The target was a DinB family protein from a Chloroflexota bacterium.

Target sequence: MTPEIETYSKYIRKQIADVHAALKGLSEEQLNQRPDVPGANSGYVIATHVLGNARAWVLGIVCGQPLRRDRPGEFAAAGTYEELGKAACALSGEIDAALAVLDRSTLNDRFMPPQELWGEGEAQEITRREGLAHVLEHASMHLWQIQLTLDLISQG

Starting nanobody, numbered sequentially along the chain: QVQLQESGGGLVQAGGSLRLSCAASGSDIDGFIMDWDRQAPGKQRELVATIGSLGFTKYADSVKGRFTISRDNAKNTVYLQMNSLKPEDTAVYYCNAENVTGSDEPLDYWGQGTQVTVSS

Predicted starting complex, target first:
């Protein structure tokens, strides 16, 4: 694994761990509670969505593995802190293994991602490097969304 | 396999300060989620502070503004700076390390604890 790809793997896996840890100490009710704001998501939903995005983009879009994404299911999810931990652990291992064999010479190749793995809107031509950067950005934004969500739950 | 050893506890007057240290051995804590928990006699263990592998921090409401968690990965150590101590902070303080990156299931390691006693 090249230093650049190793850095992506390391930081994506750290963000996945931090997203899970941000929910530590909540009761199961709090973990699955939507704030009293229209359209708000529970911490469990947000974390599930972060895992779904990372899986689809790293394994599917960047690494080309055949997989399907149930994005609507991410936003309907509920469960336990321990279930999230197992999912995060499994995904981290899959990400590290997939990036370990990624050919560095393809990082700047432009391609059209599969529409079914793209989030909202029409898929756009990207590079693999841009796909990895998206995962980092996405996970960071949602970590802070979780923090705000928990503040709303604890005040409410 | 990670071993955690807490230190820095002791007896302190209300309003005082203590700094707890948690030294890790057996593995590099870079990539681990580190926590401080506490348990008073007859009570359940409660989460006090969490520090993420990338620096995210989280605090129990009862300690916000008074306690600061930090990590020094080069020294393989986590700290809890405790200011404005109150008698209700009296407890055994435990260090915890969690890793979700290296196995089929999350790994969870605990230290043996250090006593903090806040008088009057």
């Amino acid at each position: 694994m090249t230093p650049e790809i190793e850095t992506y793997s390391k930081y994506i896996r750290k963000q996945i761990a931090d997203v899970h840890a941000a929910l530590k100490g909540l009761s199961e009710e709090q973990l699955n509670q939507r704030p009293d704001v229209p359209g708000a998501n529970s911490g469990y939903v947000i974390a599930t969505h972060v895992l779904g995005n990372a899986r689809a983009w790293v394994l599917g879009i960047v690494c080309g593995q055949p997989l399907r994404r149930d994005r609507p299911g991410e936003f309907a999810a509920a469960g336990t802190y321990e279930e999230l931990g197992k999912a995060a652990c499994a995904l981290s291992g899959e990400i590290d293994a997939a990036l370990a064999v990624l050919d560095r010479s393809t990082l700047n190749d432009r391609f059209m991602p599969p529409q079914e793995l793209w989030g909202e809107g029409e898929a756009q031509e990207i590079t693999r490097r841009e796909g990895l950067a998206h995962v980092l950005e996405h996970a960071s934004m949602h970590l802070w969304q979780i923090q705000l969500t928990l503040d709303l739950i604890s005040q409410g | 396999q990670v071993q955690l050893q807490e230190s820095g506890g002791g007896l302190v007057q209300a309003g005082g300060s203590l700094r707890l240290s948690c030294a890790a051995s057996g593995s590099d804590i870079d990539g681990f989620i580190m926590d401080w928990d506490r348990q008073a006699p007859g009570k359940q263990r409660e989460l006090v502070a969490t520090i993420g592998s990338l620096g995210f921090t989280k605090y129990a409401d009862s300690v916000k503004g008074r306690f600061t968690i930090s990590r020094d990965n080069a020294k393989n150590t986590v700290y809890l700076q405790m200011n404005s101590l109150k008698p209700e902070d009296t407890a055994v303080y435990y260090c915890n390390a969690e890793n979700v990156t290296g196995s089929d299931e999350p790994l969870d390691y605990w230290g043996q604890g250090t006593q903090v006693t806040v008088s009057s």

Every structure described here, and every gain, loss or tie in binding, was computed rather than measured.

## G52H in CDR2

The binder carrying G52H fell far short of the starting design in predicted binding. The original glycine only grazed target D18, and with histidine there the nanobody could not be placed on the target with confidence. Glycine has no side chain, so a backbone can lie very close to another surface at that point, and there may have been no room for a ring. The starting design remained the template, the best design so far and the basis for the next mutant.

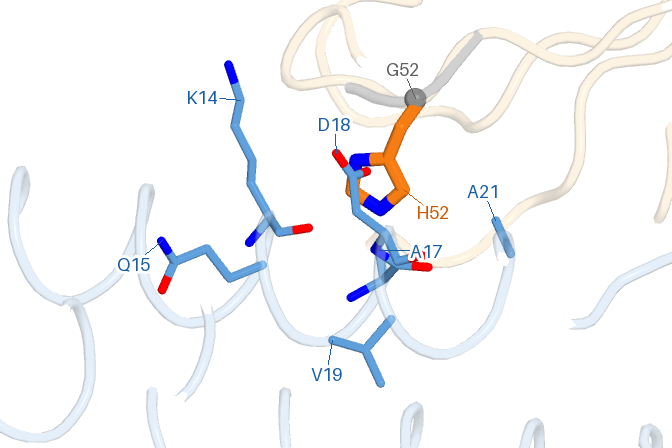
G52H is laid onto the earlier design's pose, with the old residue in gray, the new one in orange and target residues including A17, D18 and A21 in blue. In every panel, a dashed line is a polar contact in that particular model; the text counts only contacts that most of the models share.

## L107E in CDR3

Predicted binding after L107E was improved, and this mutant became the template. Neither the leucine nor the glutamate kept up any contact with the target. Elsewhere in the loop, however, binder E98 now rested against target Y81, and binder V100 against target G85 and A88. Trading a greasy side chain for a charged one may have helped indirectly, by altering how CDR3 settled.

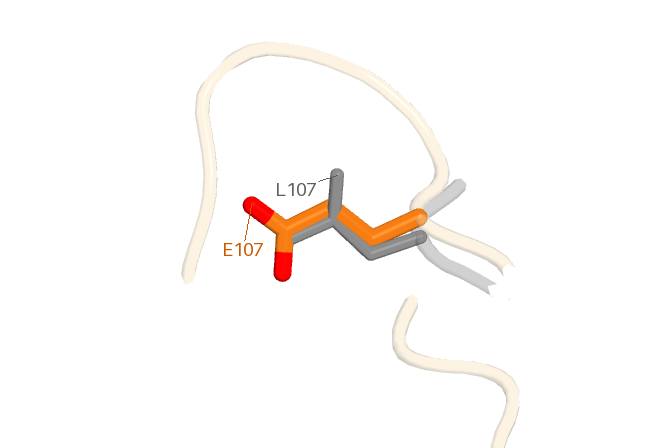
L107E is shown with no target residue near enough to be drawn.

## F56Y in CDR2

Against the template, F56Y was predicted to make a better binder, and the change was kept. The phenylalanine had lain against target D18, A21, A22 and L143. Tyrosine preserved all of that and added a hydrogen bond to target Q147.

Tyrosine is phenylalanine plus a hydroxyl, so a plausible reading is that it found a polar partner at little cost to the ring's fit. Other shifts may have contributed: binder I33, E98 and V100 all picked up contacts with target H20, while I33 let go of target D18 and V100 of target C89.

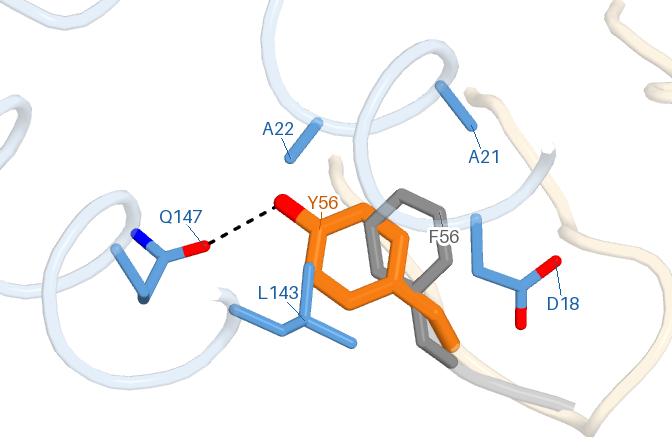
F56Y is shown with target D18, A21, A22, L143 and Q147.

## V100L in CDR3

V100L appeared to leave the modelled affinity lower, so valine stayed. The valine had nestled among target A17, H20, G85 and A88, with a hydrogen bond from its backbone to target S92. Leucine kept H20 and G85 and reached target C89, but gave up the others. Binder E98 also lost its hydrogen bond to target H20 and its packing against target Y81. Leucine branches one carbon farther from the backbone than valine, a shape that perhaps fitted these helices less well.

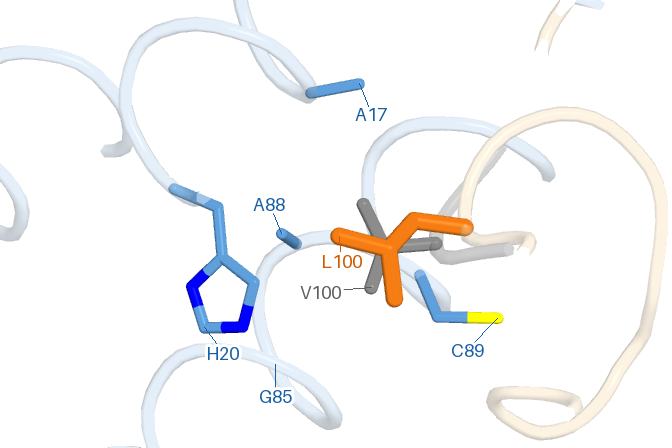
V100L is shown with target A17, H20, G85, A88 and C89.

## D35N in CDR1

The binder with D35N underperformed the template in predicted binding and was set aside. The aspartate had formed a salt bridge with target K24. Asparagine, similar in size but uncharged, still touched the lysine without that bridge. Binder I33 and E98 also lost contacts with target H20, and binder Y56 with target A21, although binder V100 regained target C89. The cost could have come from the missing charge pair, this wider loosening, or both.

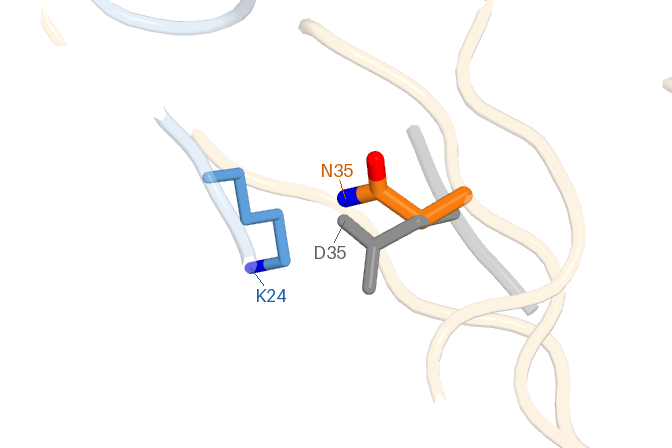
D35N is shown beside target K24.

## S53P in CDR2

After S53P, computed binding improved, and the proline joined L107E and F56Y in the template. The serine had hydrogen bonded to the backbone of target K14 and, through both its side chain and its backbone, to target D18. Proline can donate neither kind of bond, and it simply sat against target K14 and A17.

In exchange, binder T50 met target A21, and the backbone of binder Y56 formed a hydrogen bond to target D18. Proline restricts backbone motion, so it may have held CDR2 in a shape that suited the helix well enough to outweigh the lost bonds.

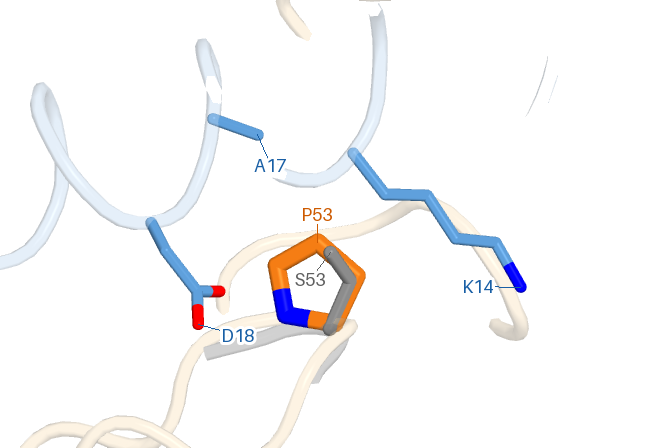
S53P is shown with target K14, A17 and D18.

## D30E in CDR1

Relative to the template, D30E was predicted to leave binding about the same, and it was not adopted. The longer glutamate kept the aspartate's salt bridge with target K14 and also leaned against that lysine. The charge pairing was preserved, and the extra contact brought no evident benefit.

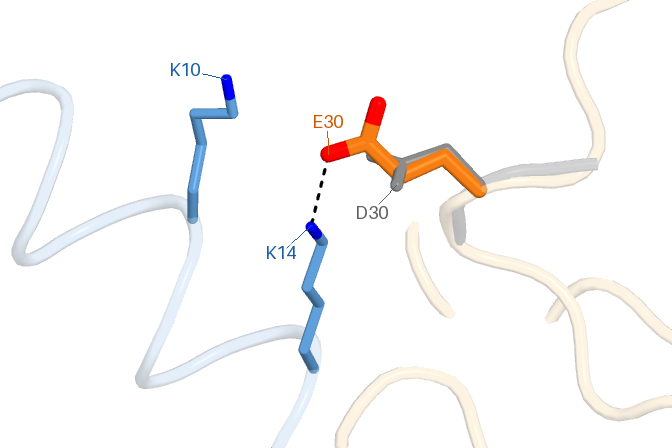
D30E is shown with target K10 and K14.

## G52Y in CDR2

It seemed that G52Y lowered the predicted affinity, so the template kept its glycine. Where glycine had only skimmed target D18 and A21, tyrosine pressed against both and against target A22. Binder P53 and L54 gained contact with target D18 too, as did binder V100 with target C89.

But the backbone hydrogen bond from binder Y56 to target D18 disappeared, along with the contacts of binder T50 with target A21 and binder I33 with target A17. The ring probably made room for itself by disturbing its neighbours' fit.

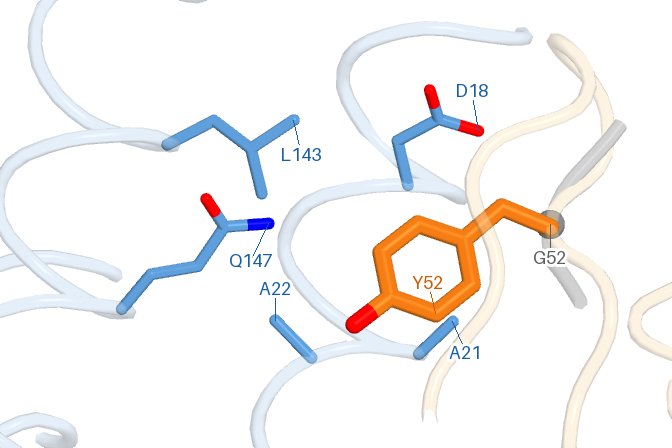
G52Y is shown with target D18, A21, A22, L143 and Q147.

## V100I in CDR3

The V100I mutant roughly matched the template in modelled binding, and valine was retained. Isoleucine held on to target A17, H20 and G85 and exchanged target A88 for I16 and C89, while binder P106 slipped off target G85. Like valine, isoleucine branches right beside the backbone, which may be why it was tolerated where leucine was not.

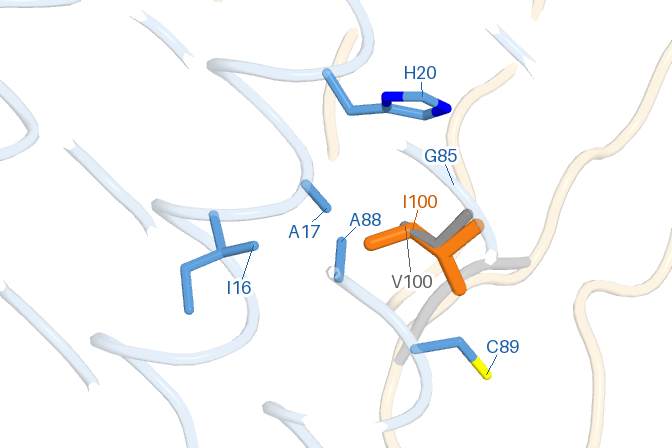
V100I is shown with target I16, A17, H20, G85, A88 and C89.

## G55K in CDR2

Predicted binding after G55K was essentially unchanged, and the template stood. Glycine and lysine alike made only glancing contact with target D18. A positive charge near an aspartate can look promising, but no salt bridge formed.

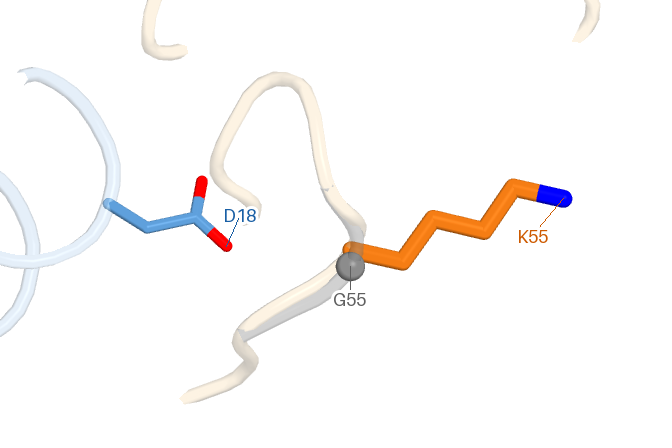
G55K is shown beside target D18.

## G55D in CDR2

Compared with the template, G55D was predicted to give an equivalent binder and was not kept. The aspartate, like the glycine, merely brushed target D18. Since neither charge mattered here, a side chain at binder position 55 probably pointed mostly into solvent.

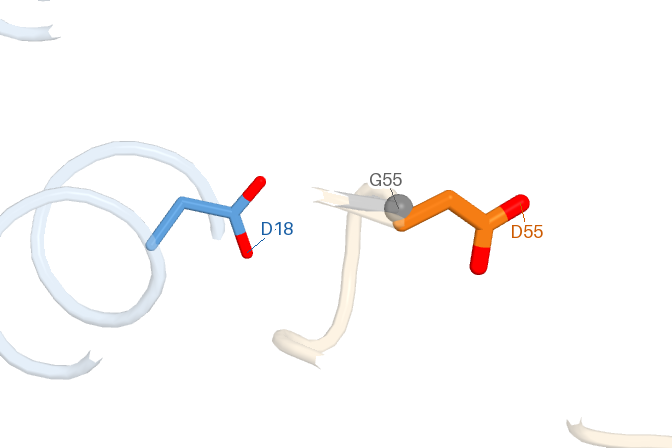
G55D is shown beside target D18.

## D104T in CDR3

D104T appeared to leave the computed affinity where it was, and the template did not change. Both aspartate and threonine scarcely reached target C89. At this fringe of the interface, there was apparently little to gain or lose by removing a charge.

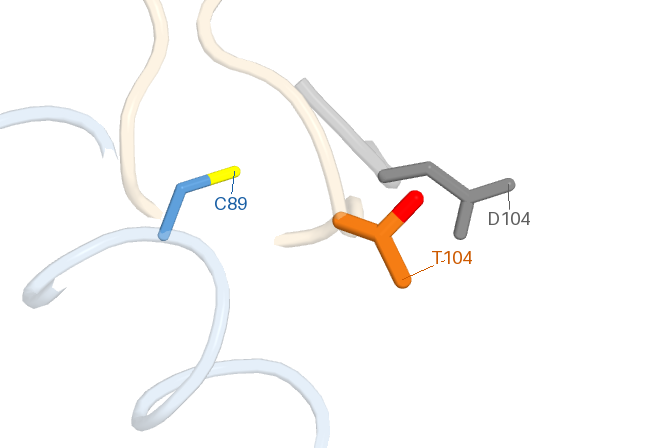
D104T is shown beside target C89.

## D30N in CDR1

The binder carrying D30N was about level with the template in predicted binding, so aspartate stayed. Asparagine lost the salt bridge to target K14 and hardly touched that lysine. Together with D30E, this suggested that the bridge contributed little, as is common when water can readily surround both charges.

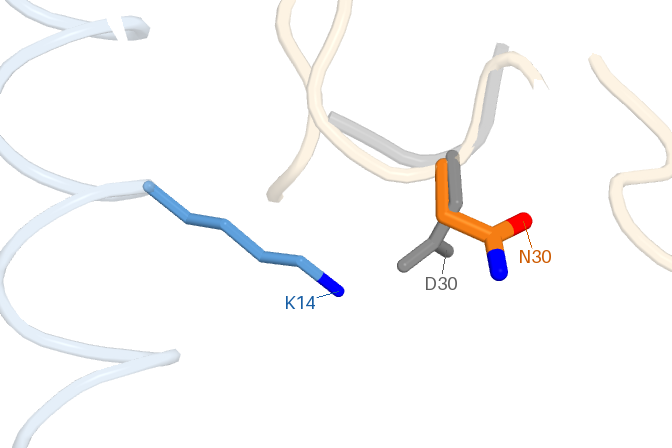
D30N is shown beside target K14.

## L54N in CDR2

After L54N, modelled binding was much the same, and the change was not carried forward. The leucine had lain against target Y11, K14 and Q15, with its backbone hydrogen bonded to target D18. Asparagine kept these partners but engaged Q15 through a hydrogen bond. The backbone of binder G55 gained a bond to target D18, while binder T101 stopped packing against target R13. New polar contacts may have roughly repaid the lost packing.

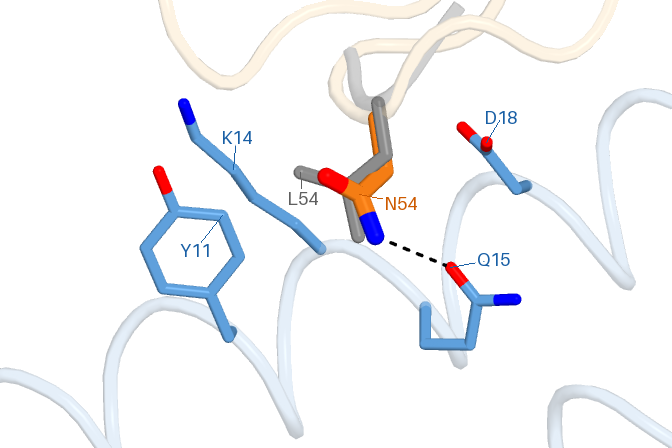
L54N is shown with target Y11, K14, Q15 and D18.

## G52L in CDR2

Against the template, G52L was predicted to make a far poorer binder, and it was dropped. Glycine had sat just within reach of target D18 and A21, whereas the leucine mutant had no reliable placement from which to read contacts. Histidine, tyrosine and leucine differ in chemistry but all add bulk, which pointed to lack of space as their shared problem.

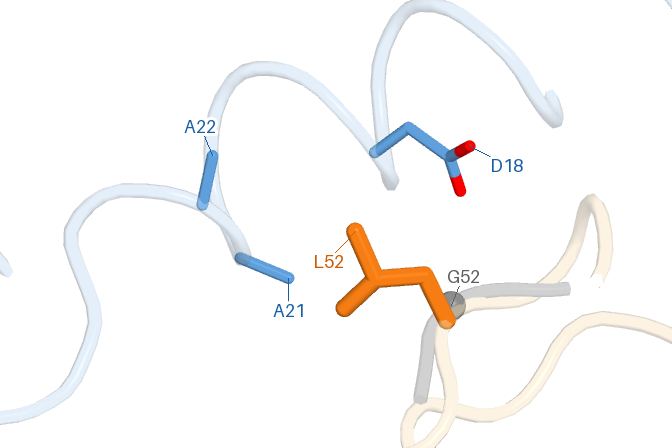
G52L is laid onto the earlier design's pose, with target D18, A21 and A22.

## D35F in CDR1

It seemed that D35F left the predicted affinity about where it was, and the template kept its aspartate. Phenylalanine still lay against target K24, but the salt bridge was gone, as was the hydrogen bond from binder N96 to that lysine.

A negative charge was therefore not essential here, despite the D35N result. A broad ring against the lysine's hydrocarbon stem might compensate in a way that a small amide cannot, though the contacts alone did not settle this.

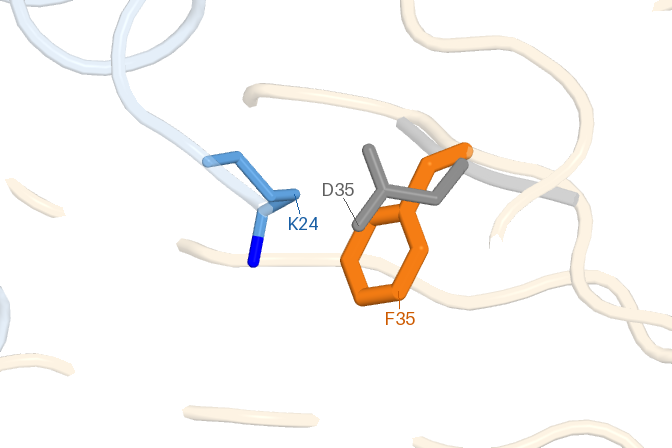
D35F is shown beside target K24.

## I33Y in CDR1

The I33Y mutant fell far behind the template in predicted binding and was discarded. The isoleucine had fitted against target A17, H20 and A21. Tyrosine left A17, kept the other two, reached target K24 and hydrogen bonded to target H20 and Y81.

Meanwhile, binder framework residue L47 lost target K24, binder T50 lost target A21, and the backbone of binder Y56 lost its bond to target D18. The larger ring likely wedged apart a closely fitted region, at a cost its new hydrogen bonds could not cover.

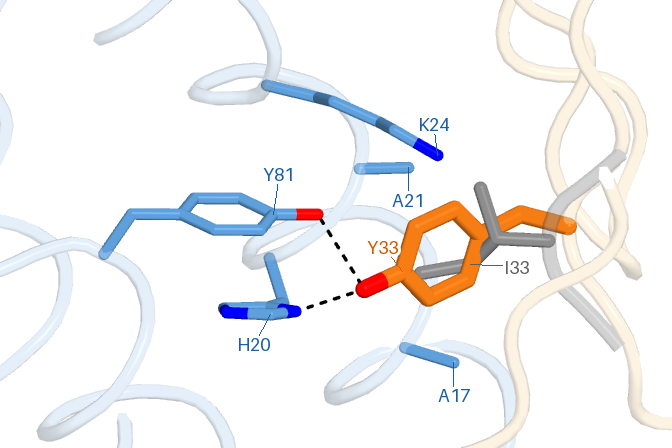
I33Y is shown with target A17, H20, A21, K24 and Y81.

## The resulting nanobody

The best design overall was L107E+F56Y+S53P. It was predicted to bind far better than the starting nanobody, and its interface was modelled with confidence.

Final sequence: QVQLQESGGGLVQAGGSLRLSCAASGSDIDGFIMDWDRQAPGKQRELVATIGPLGYTKYADSVKGRFTISRDNAKNTVYLQMNSLKPEDTAVYYCNAENVTGSDEPEDYWGQGTQVTVSS

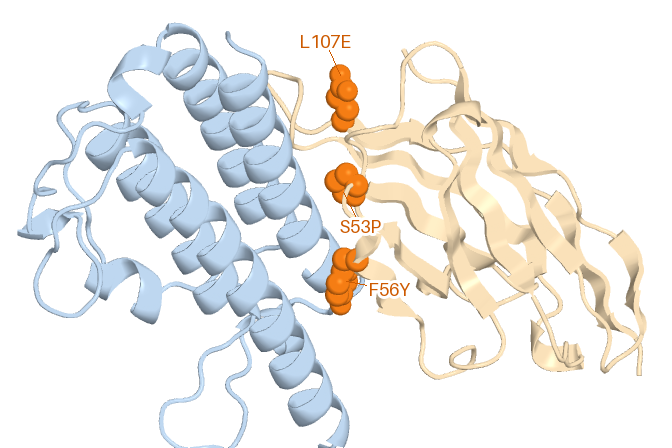
The whole final complex is shown with the target in pale blue, the binder in pale orange and the side chains of L107E+F56Y+S53P as orange spheres.

## What this target wants from a binder

The predictions favored a close fit along the target helix from Y11 to A22. On the binder, that meant a compact hydrophobic residue at 33, glycine at 52 and proline at 53, with the backbones of L54 and Y56 hydrogen bonding to target D18. Tyrosine suited position 56, where its ring reached target L143 and W144 and its hydroxyl could pair with target Q147.

In CDR3, they favored valine or isoleucine at 100, against target A17, H20 and G85, and glutamate over leucine at 107, outside the contact surface. Binder D35, L47, N96 and E98 surrounded target K24. Of these only D35 was varied, and aspartate or phenylalanine served better than asparagine. Binder positions 30, 54, 55 and 104 tolerated the changes tried without gaining from them.

The predictions argued most strongly against added bulk at binder position 52 and tyrosine at 33, and also against leucine at 100. New contacts tended not to pay when they displaced the packing and backbone hydrogen bonds around them.